The target was a Sphingomonadaceae protein annotated as a signal peptide protein. Its binding site was a largely hydrophobic patch of loops and strands, and the binder was a helical minibinder of 90 residues.

Target sequence: MTTEVWDCVTKAPFGEQKSVFTIVRDGDSFTGSNVADIGVLPVIDGRIEGDRLVWKMPTTKPMPMTLIGKAVIDGDRLEGTVTIGPMGKAAMTGVRRS

Starting binder: SFAAQMQELGQLRALTNLLVRAFEPYAREAAAAGDEDAGALEAKRQFLIPMIRGTMEMIRELQAVVQDGDAERELRELHAQLSEADRRLQ

This is the structural model for those sequences.
């Protein structure tokens, strides 16, 4: 198992959201979390295919919903999207902290 | 605890700002939309309503226990912003 910490920004039409994305790799899967000023979003169903990551972030408040993340890691850079239901996809970028 | 209450206030402030900023583009789209866009706009509306109302509920719950005057005043202001957005979504 390896742990990575990424400083991320998600850019949506309604503004930028900073988060700290923690990735704990275990084979072709991962766990972790995204911590932002709106709260902590745990990672479930994290999958790894080469440099590609796909995951889900469930929440119960303010209402039950699940955000969907997809990203590609290239060295110390991470680029991807977060899907926010019918509000669409927001671009996500990250820089490796460790 | 007071520290936990202030952390929750910060999260509610962030959620309120995000939802109000998300609501404004929706409102412009809805005012300008033709019949062809009705399905996509309805999906956004059905997403925003429970997000806004859920946040208002969280605000009311914190209001019920907070004793700090400035925090209570800010919670009222956040609730008012969300209440206005909720009204316009109806």
């Amino acid at each position: 198992m390896t742990t990575e910490v990424w400083d991320c920004v998600t850019k949506a039409p309604f503004g930028e959201q900073k988060s700290v994305f923690t990735i704990v790799r275990d084979g072709d899967s991962f766990t972790g979390s995204n911590v932002a000023d709106i709260g902590v979003l745990p990672v479930i169903d994290g999958r790894i295919e080469g440099d590609r990551l796909v995951w889900k972030m469930p929440t119960t408040k303010p209402m039950p919903m699940t955000l969907i993340g997809k990203a590609v890691i290239d060295g110390d850079r991470l680029e991807g999207t977060v899907t926010i239901g019918p509000m669409g996809k927001a671009a996500m970028t990250g820089v490796r902290r460790s | 605890s007071f520290a936990a209450q202030m952390q929750e206030l910060g999260q509610l402030r962030a959620l309120t700002n995000l939802l109000v900023r998300a609501f404004e583009p929706y409102a412009r789209e809805a005012a300008a939309a033709g019949d062809e866009d009705a399905g996509a706009l309805e999906a956004k509306r059905q997403f925003l309503i429970p997000m806004i109302r859920g946040t208002m509920e969280m605000i009311r719950e914190l209001q019920a226990v907070v004793q700090d005057g400035d925090a209570e005043r800010e919670l009222r202001e956040l609730h008012a912003q969300l209440s206005e957005a909720d009204r316009r979504l109806q």

On binder helix 1, Q11, A14 and L15 lay against target I38, while L18, R21 and A22 surrounded target F14. On helix 2, F47 sat among target M63, M65, I84, P86 and M87, and P50, M51 and M58 covered the target loop from K61 to M63.

All structures and binding effects here were predicted computationally, not measured. Each mutant was compared with the reference, the best design up to that point.

## Mutant 1

With G10A, A22L and F47L, the modelled interface deteriorated sharply, and no reliable pose emerged. Leucine may have underfilled the hydrophobic site of binder F47 or crowded target F14 from position 22, but the effects could not be separated.

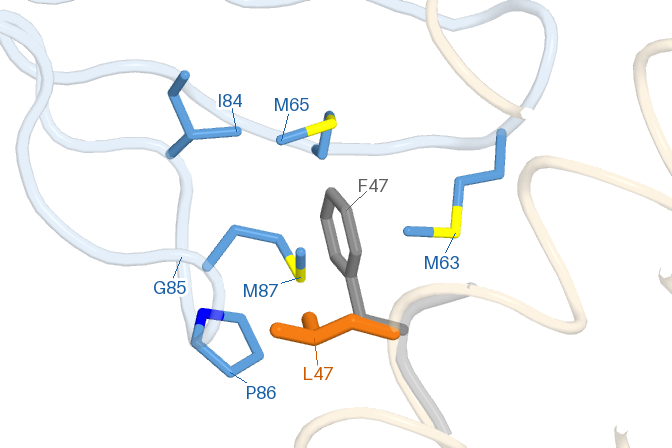
F47L overlaid on the earlier pose, with the old side chain gray, the new one orange, and target residues including M63, M65, I84 and M87 blue. Only one of the repeated predictions is pictured each time, with dashes for its possible hydrogen bonds; the text goes by what most predictions agree on, which may be fewer bonds.

## Mutant 2

L48S with M51L was predicted to weaken binding. Binder L51 still met target P62 and M63, and S48 grazed target F14. The contacts explained little, though branched leucine may have fitted less closely than flexible methionine.

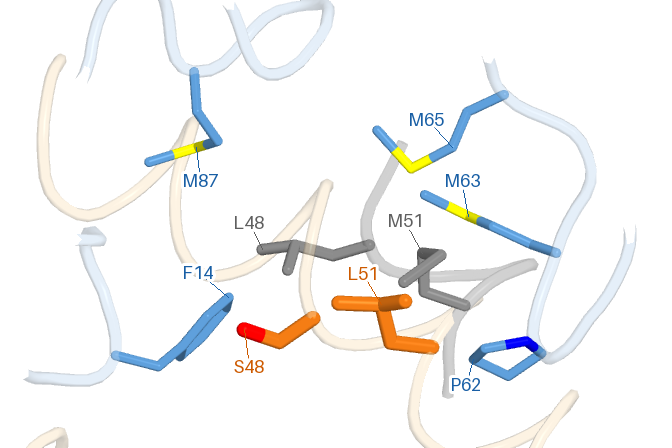
M51L and L48S beside target F14, P62 and M63.

## Mutant 3

L15I and G54N left predicted affinity essentially unchanged and were not kept. Binder I15 retained target I38 and P62, while N54 and Q11 gained hydrogen bonds to the target backbone at P62 and I38, respectively. Binder F47 lost target M63, possibly offsetting those gains.

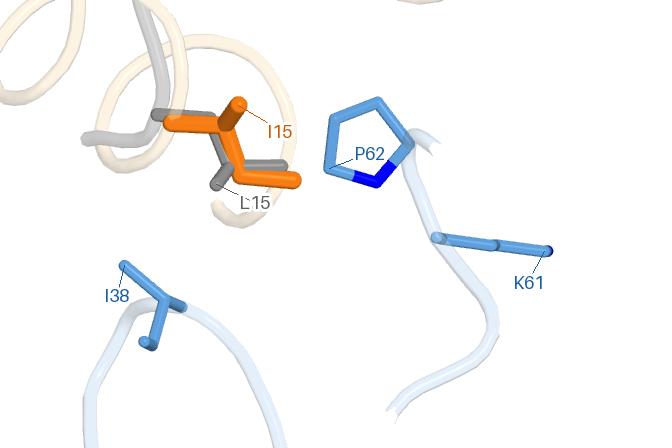
L15I with target I38, K61 and P62.

## Mutant 4

Together, Q11N, L18W and M51R were predicted to destabilize the complex severely. The binder shifted: N11 and A14 left target I38, W18 exchanged target Q17 for P62, and R51 kept only target M63. A bulky ring and a new charge may both have been hard to accommodate on this hydrophobic surface.

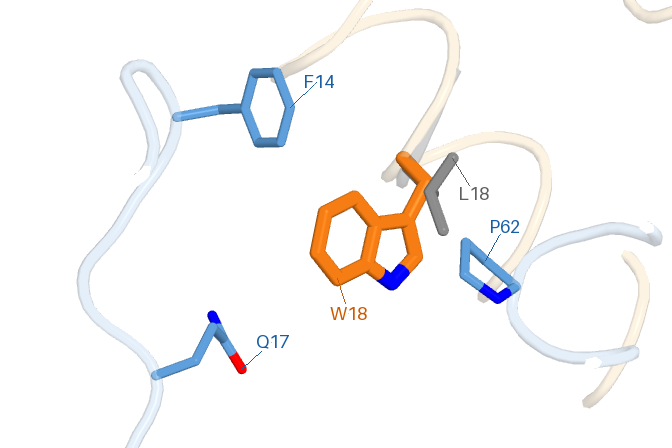
L18W near target F14, Q17 and P62, with the old binder overlaid on the new pose.

## Mutant 5

The L18P and E61R mutant scored far below the reference. Binder P18 kept target F14 but lost Q17, and binder R61 brought a positive charge close to target K61. Helix distortion by proline and charge repulsion were both plausible causes.

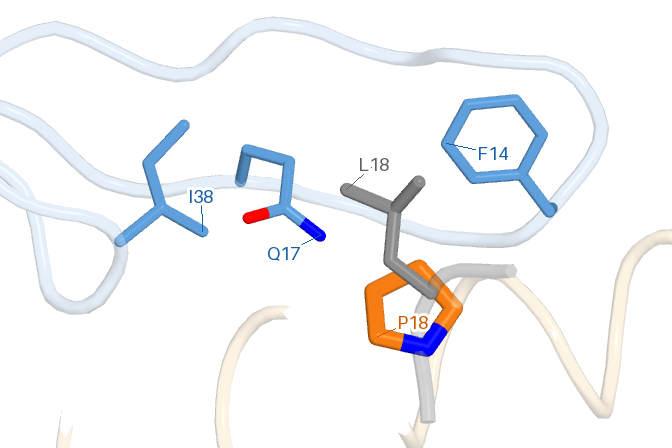
L18P beside target F14, Q17 and I38.

## Mutant 6

Predicted affinity was much lower with Q11Y, F47D and T55S, and the binder could not be placed with confidence. Aspartate at position 47 was a likely contributor, since burying a charge among methionines is costly, but it was not tested alone.

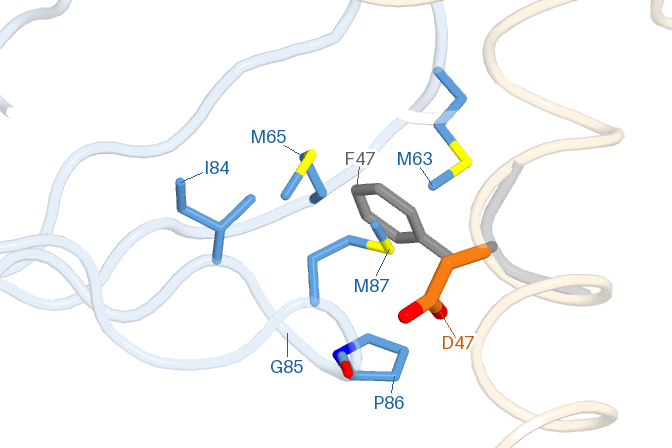
F47D overlaid on the earlier pose, among target M63, M65, I84 and M87.

## Mutant 7

L15P plus A22Y was predicted to weaken binding greatly, leaving the pose uncertain. Proline may have disrupted helix 1 where L15 had bridged target I38 and P62, and tyrosine may have been too large beside target F14.

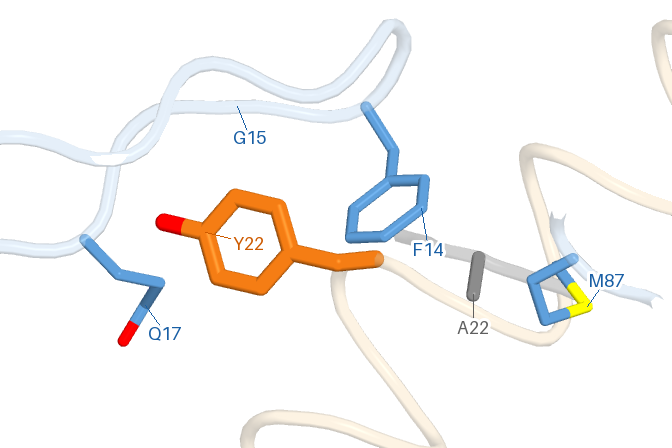
A22Y with target F14, G15, Q17 and M87.

## Mutant 8

After G10V, F47Y and G54Y, the modelled interface deteriorated badly, with no dependable pose. The two binder glycines had only brushed target D37 and P62, but there may have been little room for large replacements. Tyrosine 47 also added a hydroxyl to a ring that had occupied a nonpolar site.

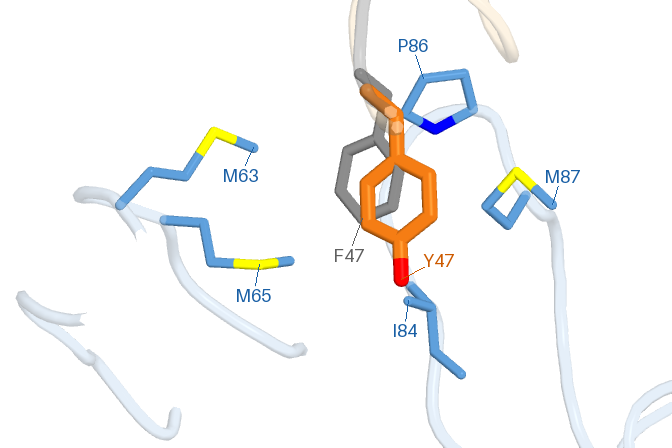
F47Y overlaid on the earlier pose, with target M63, M65, I84, P86 and M87.

## Mutant 9

Combining L18P, R21K and F47Y gave far lower predicted affinity and no trustworthy pose. Besides altering the ring at 47, this changed the binder's grip on target F14: proline may have bent the helix, and lysine may not have reproduced R21's hydrogen bond to the target backbone.

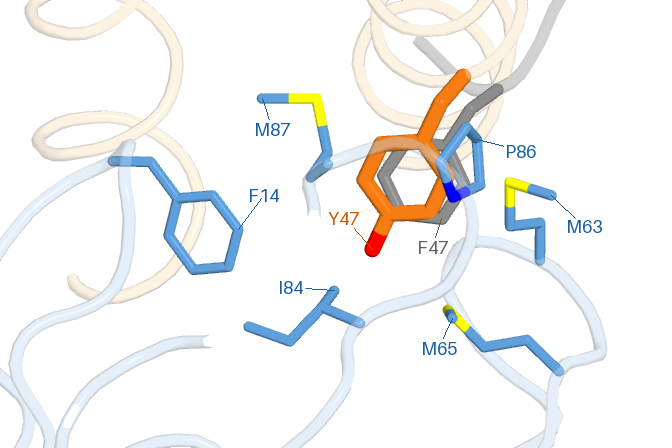
F47Y near target F14, M63, M65 and M87.

## Mutant 10

F47Y with G54A scored far below the reference. Binder A54 rested on target P62, while Y47 lost target M63 but kept its other neighbours. These modest changes did not fully explain the drop, although burying a hydroxyl may have been costly.

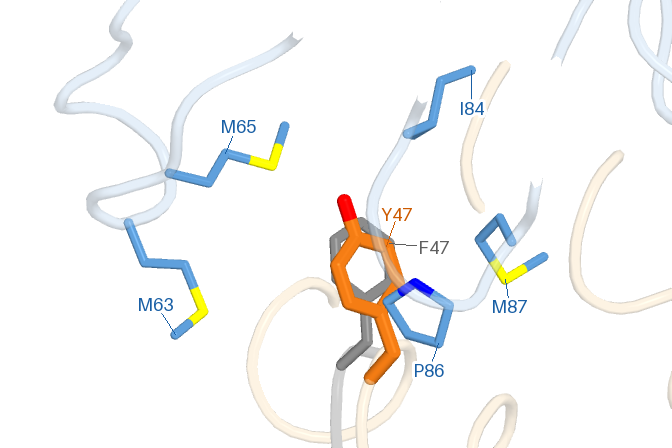
F47Y among target M63, M65, I84, P86 and M87.

## Mutant 11

Pairing F47Y with G54I was predicted to destabilize the complex greatly, and no pose was reliable. Every mutant containing F47Y had fared poorly, which cast suspicion on the hydroxyl, though isoleucine could also have crowded target P62.

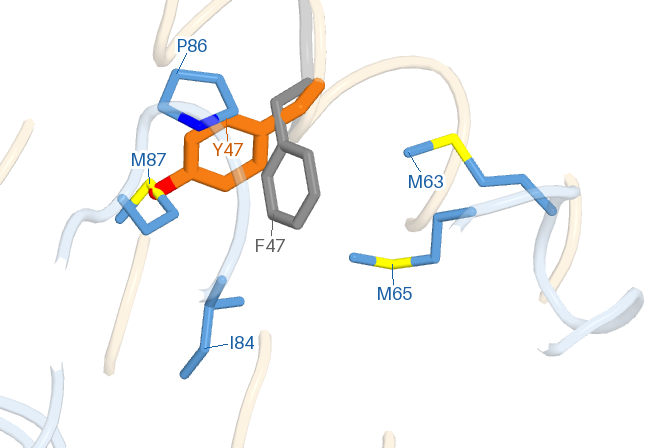
F47Y overlaid on the earlier pose, beside target M63, M65, I84 and M87.

## Mutant 12

Q11E and N17R were predicted to strengthen binding, and this mutant replaced the starting design as the reference. Binder E11 kept target I38 and also reached G39, while position 17 had no stable contact before or after. The wider packing may have helped, as may an indirect effect of R17.

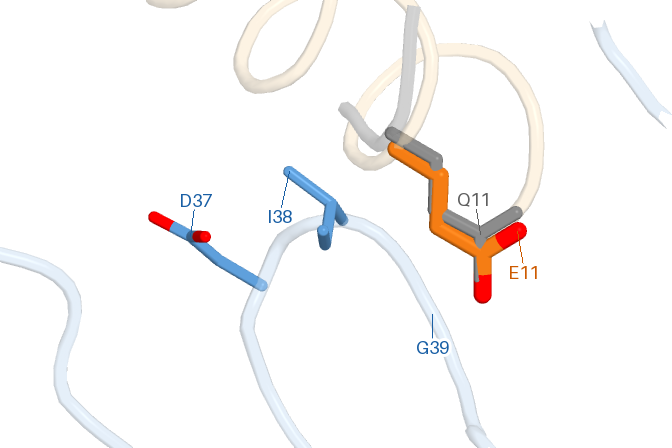
Q11E with target D37, I38 and G39.

## Mutant 13

With E11R, P50A and M58E, the modelled interface improved, and all three were carried forward. Binder R11 kept target I38 and G39, A50 stayed on target M63, and E58 retained target K61 but lost P62. Elsewhere, binder L18, P25 and F47 gained target I38, P13 and I84, respectively, while R21 lost its packing against target F14.

Removing proline may have steadied helix 2, and the new charges may have complemented target D37 and K61. No single mutation could be credited.

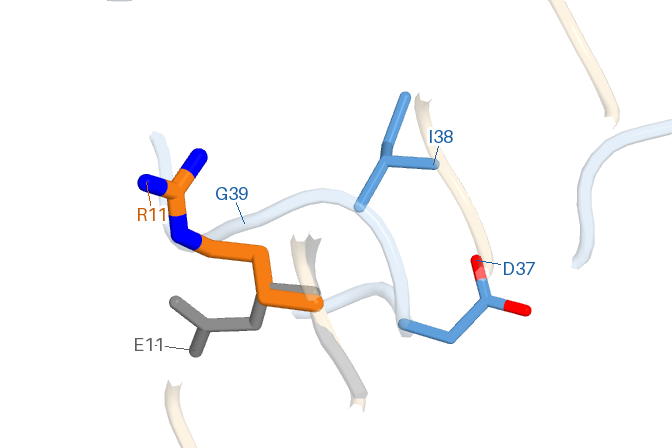
E11R beside target D37, I38 and G39.

## Mutant 14

The mutant carrying F2Y and P25H scored above the reference and took its place. Binder H25 lay against target P13 as proline had, and position 2 still made no lasting contact. The contacts did not account for the gain, though replacing a helical proline may have relaxed the backbone.

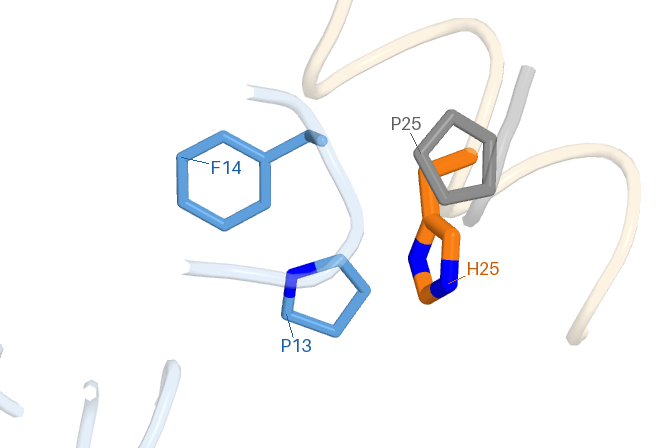
P25H with target P13 and F14.

## Mutant 15

E57Q and E58M made no appreciable difference to predicted affinity, so the reference stood. Binder M58 covered target P62 as well as K61, L15 regained target I38, and Q57 had no consistent partner. Extra packing may have balanced the lost charge attraction.

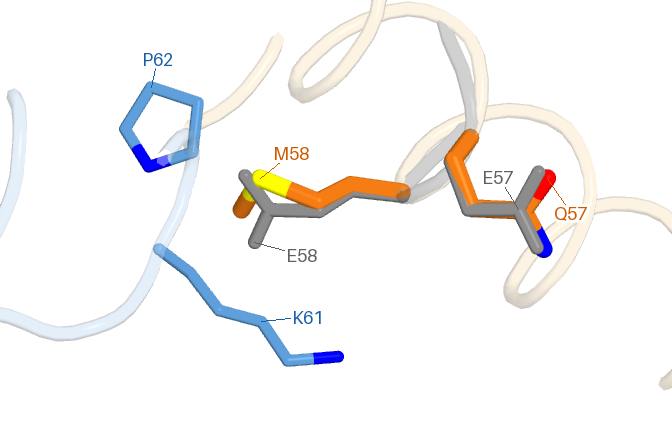
E58M and E57Q with target K61 and P62.

## Mutant 16

R11T with E58M scored about level with the reference and was not adopted. The shorter binder T11 held target I38 but lost G39, M58 added target P62, and L15 switched from target P62 to I38. Either both positions were tolerant or the effects cancelled.

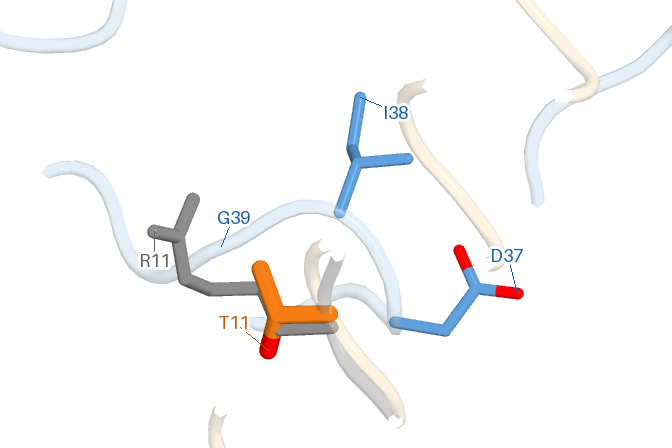
R11T near target D37, I38 and G39.

## Mutant 17

A14I, L15H and F47L were predicted to weaken binding substantially. Binder I14 added target I38 and H15 kept target P62, but L47 no longer reached target I84. Binder L18 also lost target F14 and I38, and R11 lost target G39. As in mutant 1, leucine may have been too small at 47, while the other mutations may have displaced helix 1.

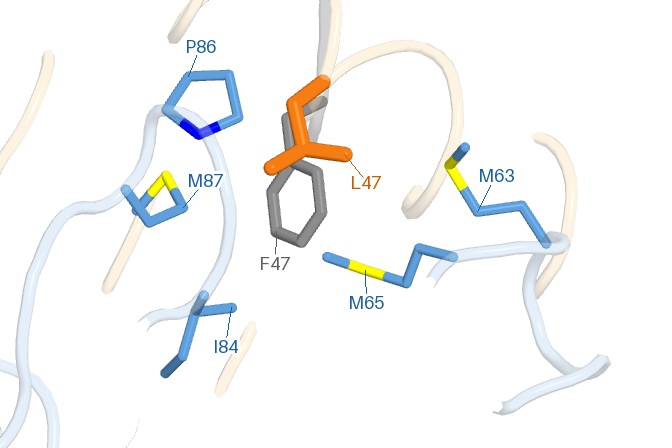
F47L among target M63, M65, I84, P86 and M87.

## Mutant 18

Predicted affinity was far lower after R11E and A14S. Binder E11 left target I38 and G39 and only skimmed D37, which binder S14 no longer held. Binder L15 and L18 also lost contacts, and binder E61 lost its salt bridge to target K61, despite new packing by binder L48 and T55.

Glutamate at 11 had been accommodated in mutant 12, so the cause may have been serine, which is more polar and less helix-favoring than alanine, or the changed surroundings of E11.

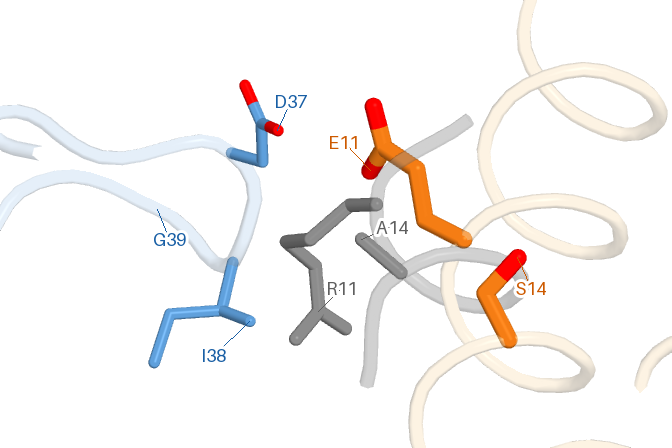
R11E and A14S with target D37, I38 and G39.

## Resulting design

Mutant 14 was the best overall, carrying F2Y, Q11R, N17R, P25H, P50A and M58E. It scored far above the starting design, and its interface was predicted with confidence.

Final binder: SYAAQMQELGRLRALTRLLVRAFEHYAREAAAAGDEDAGALEAKRQFLIAMIRGTMEEIRELQAVVQDGDAERELRELHAQLSEADRRLQ

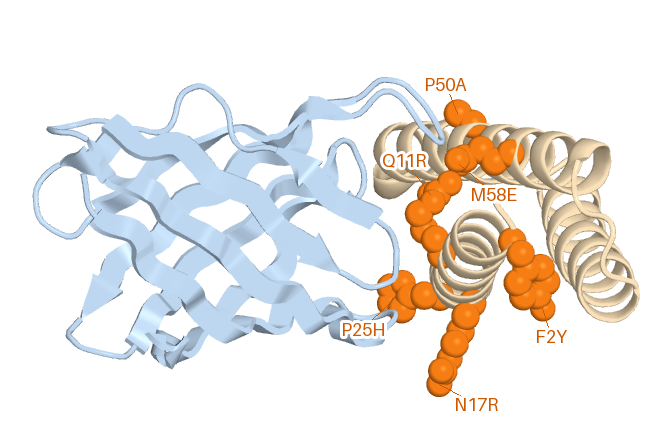
The final complex, with the target pale blue, the binder pale orange and side chains that differ from the start as orange spheres.

The predictions favored a hydrophobic centre: binder F47 in the target's methionine-rich site, L15 and M51 on target P62, and L18 between target F14 and I38. Small residues accompanied them, with binder A14, A22 and A50 against target D37, F14 and M63. At the rim, they favored binder R11 over target I38 and G39, R21 and H25 by target F14 and P13, and acidic E58 and E61 facing target K61, though positions 11 and 58 allowed alternatives.

Because mutations always came in combination, what to avoid remained an inference. The predictions disfavored designs that replaced binder F47 or M51, put proline at 15 or 18, enlarged A14 or A22, or set a positive charge against target K61.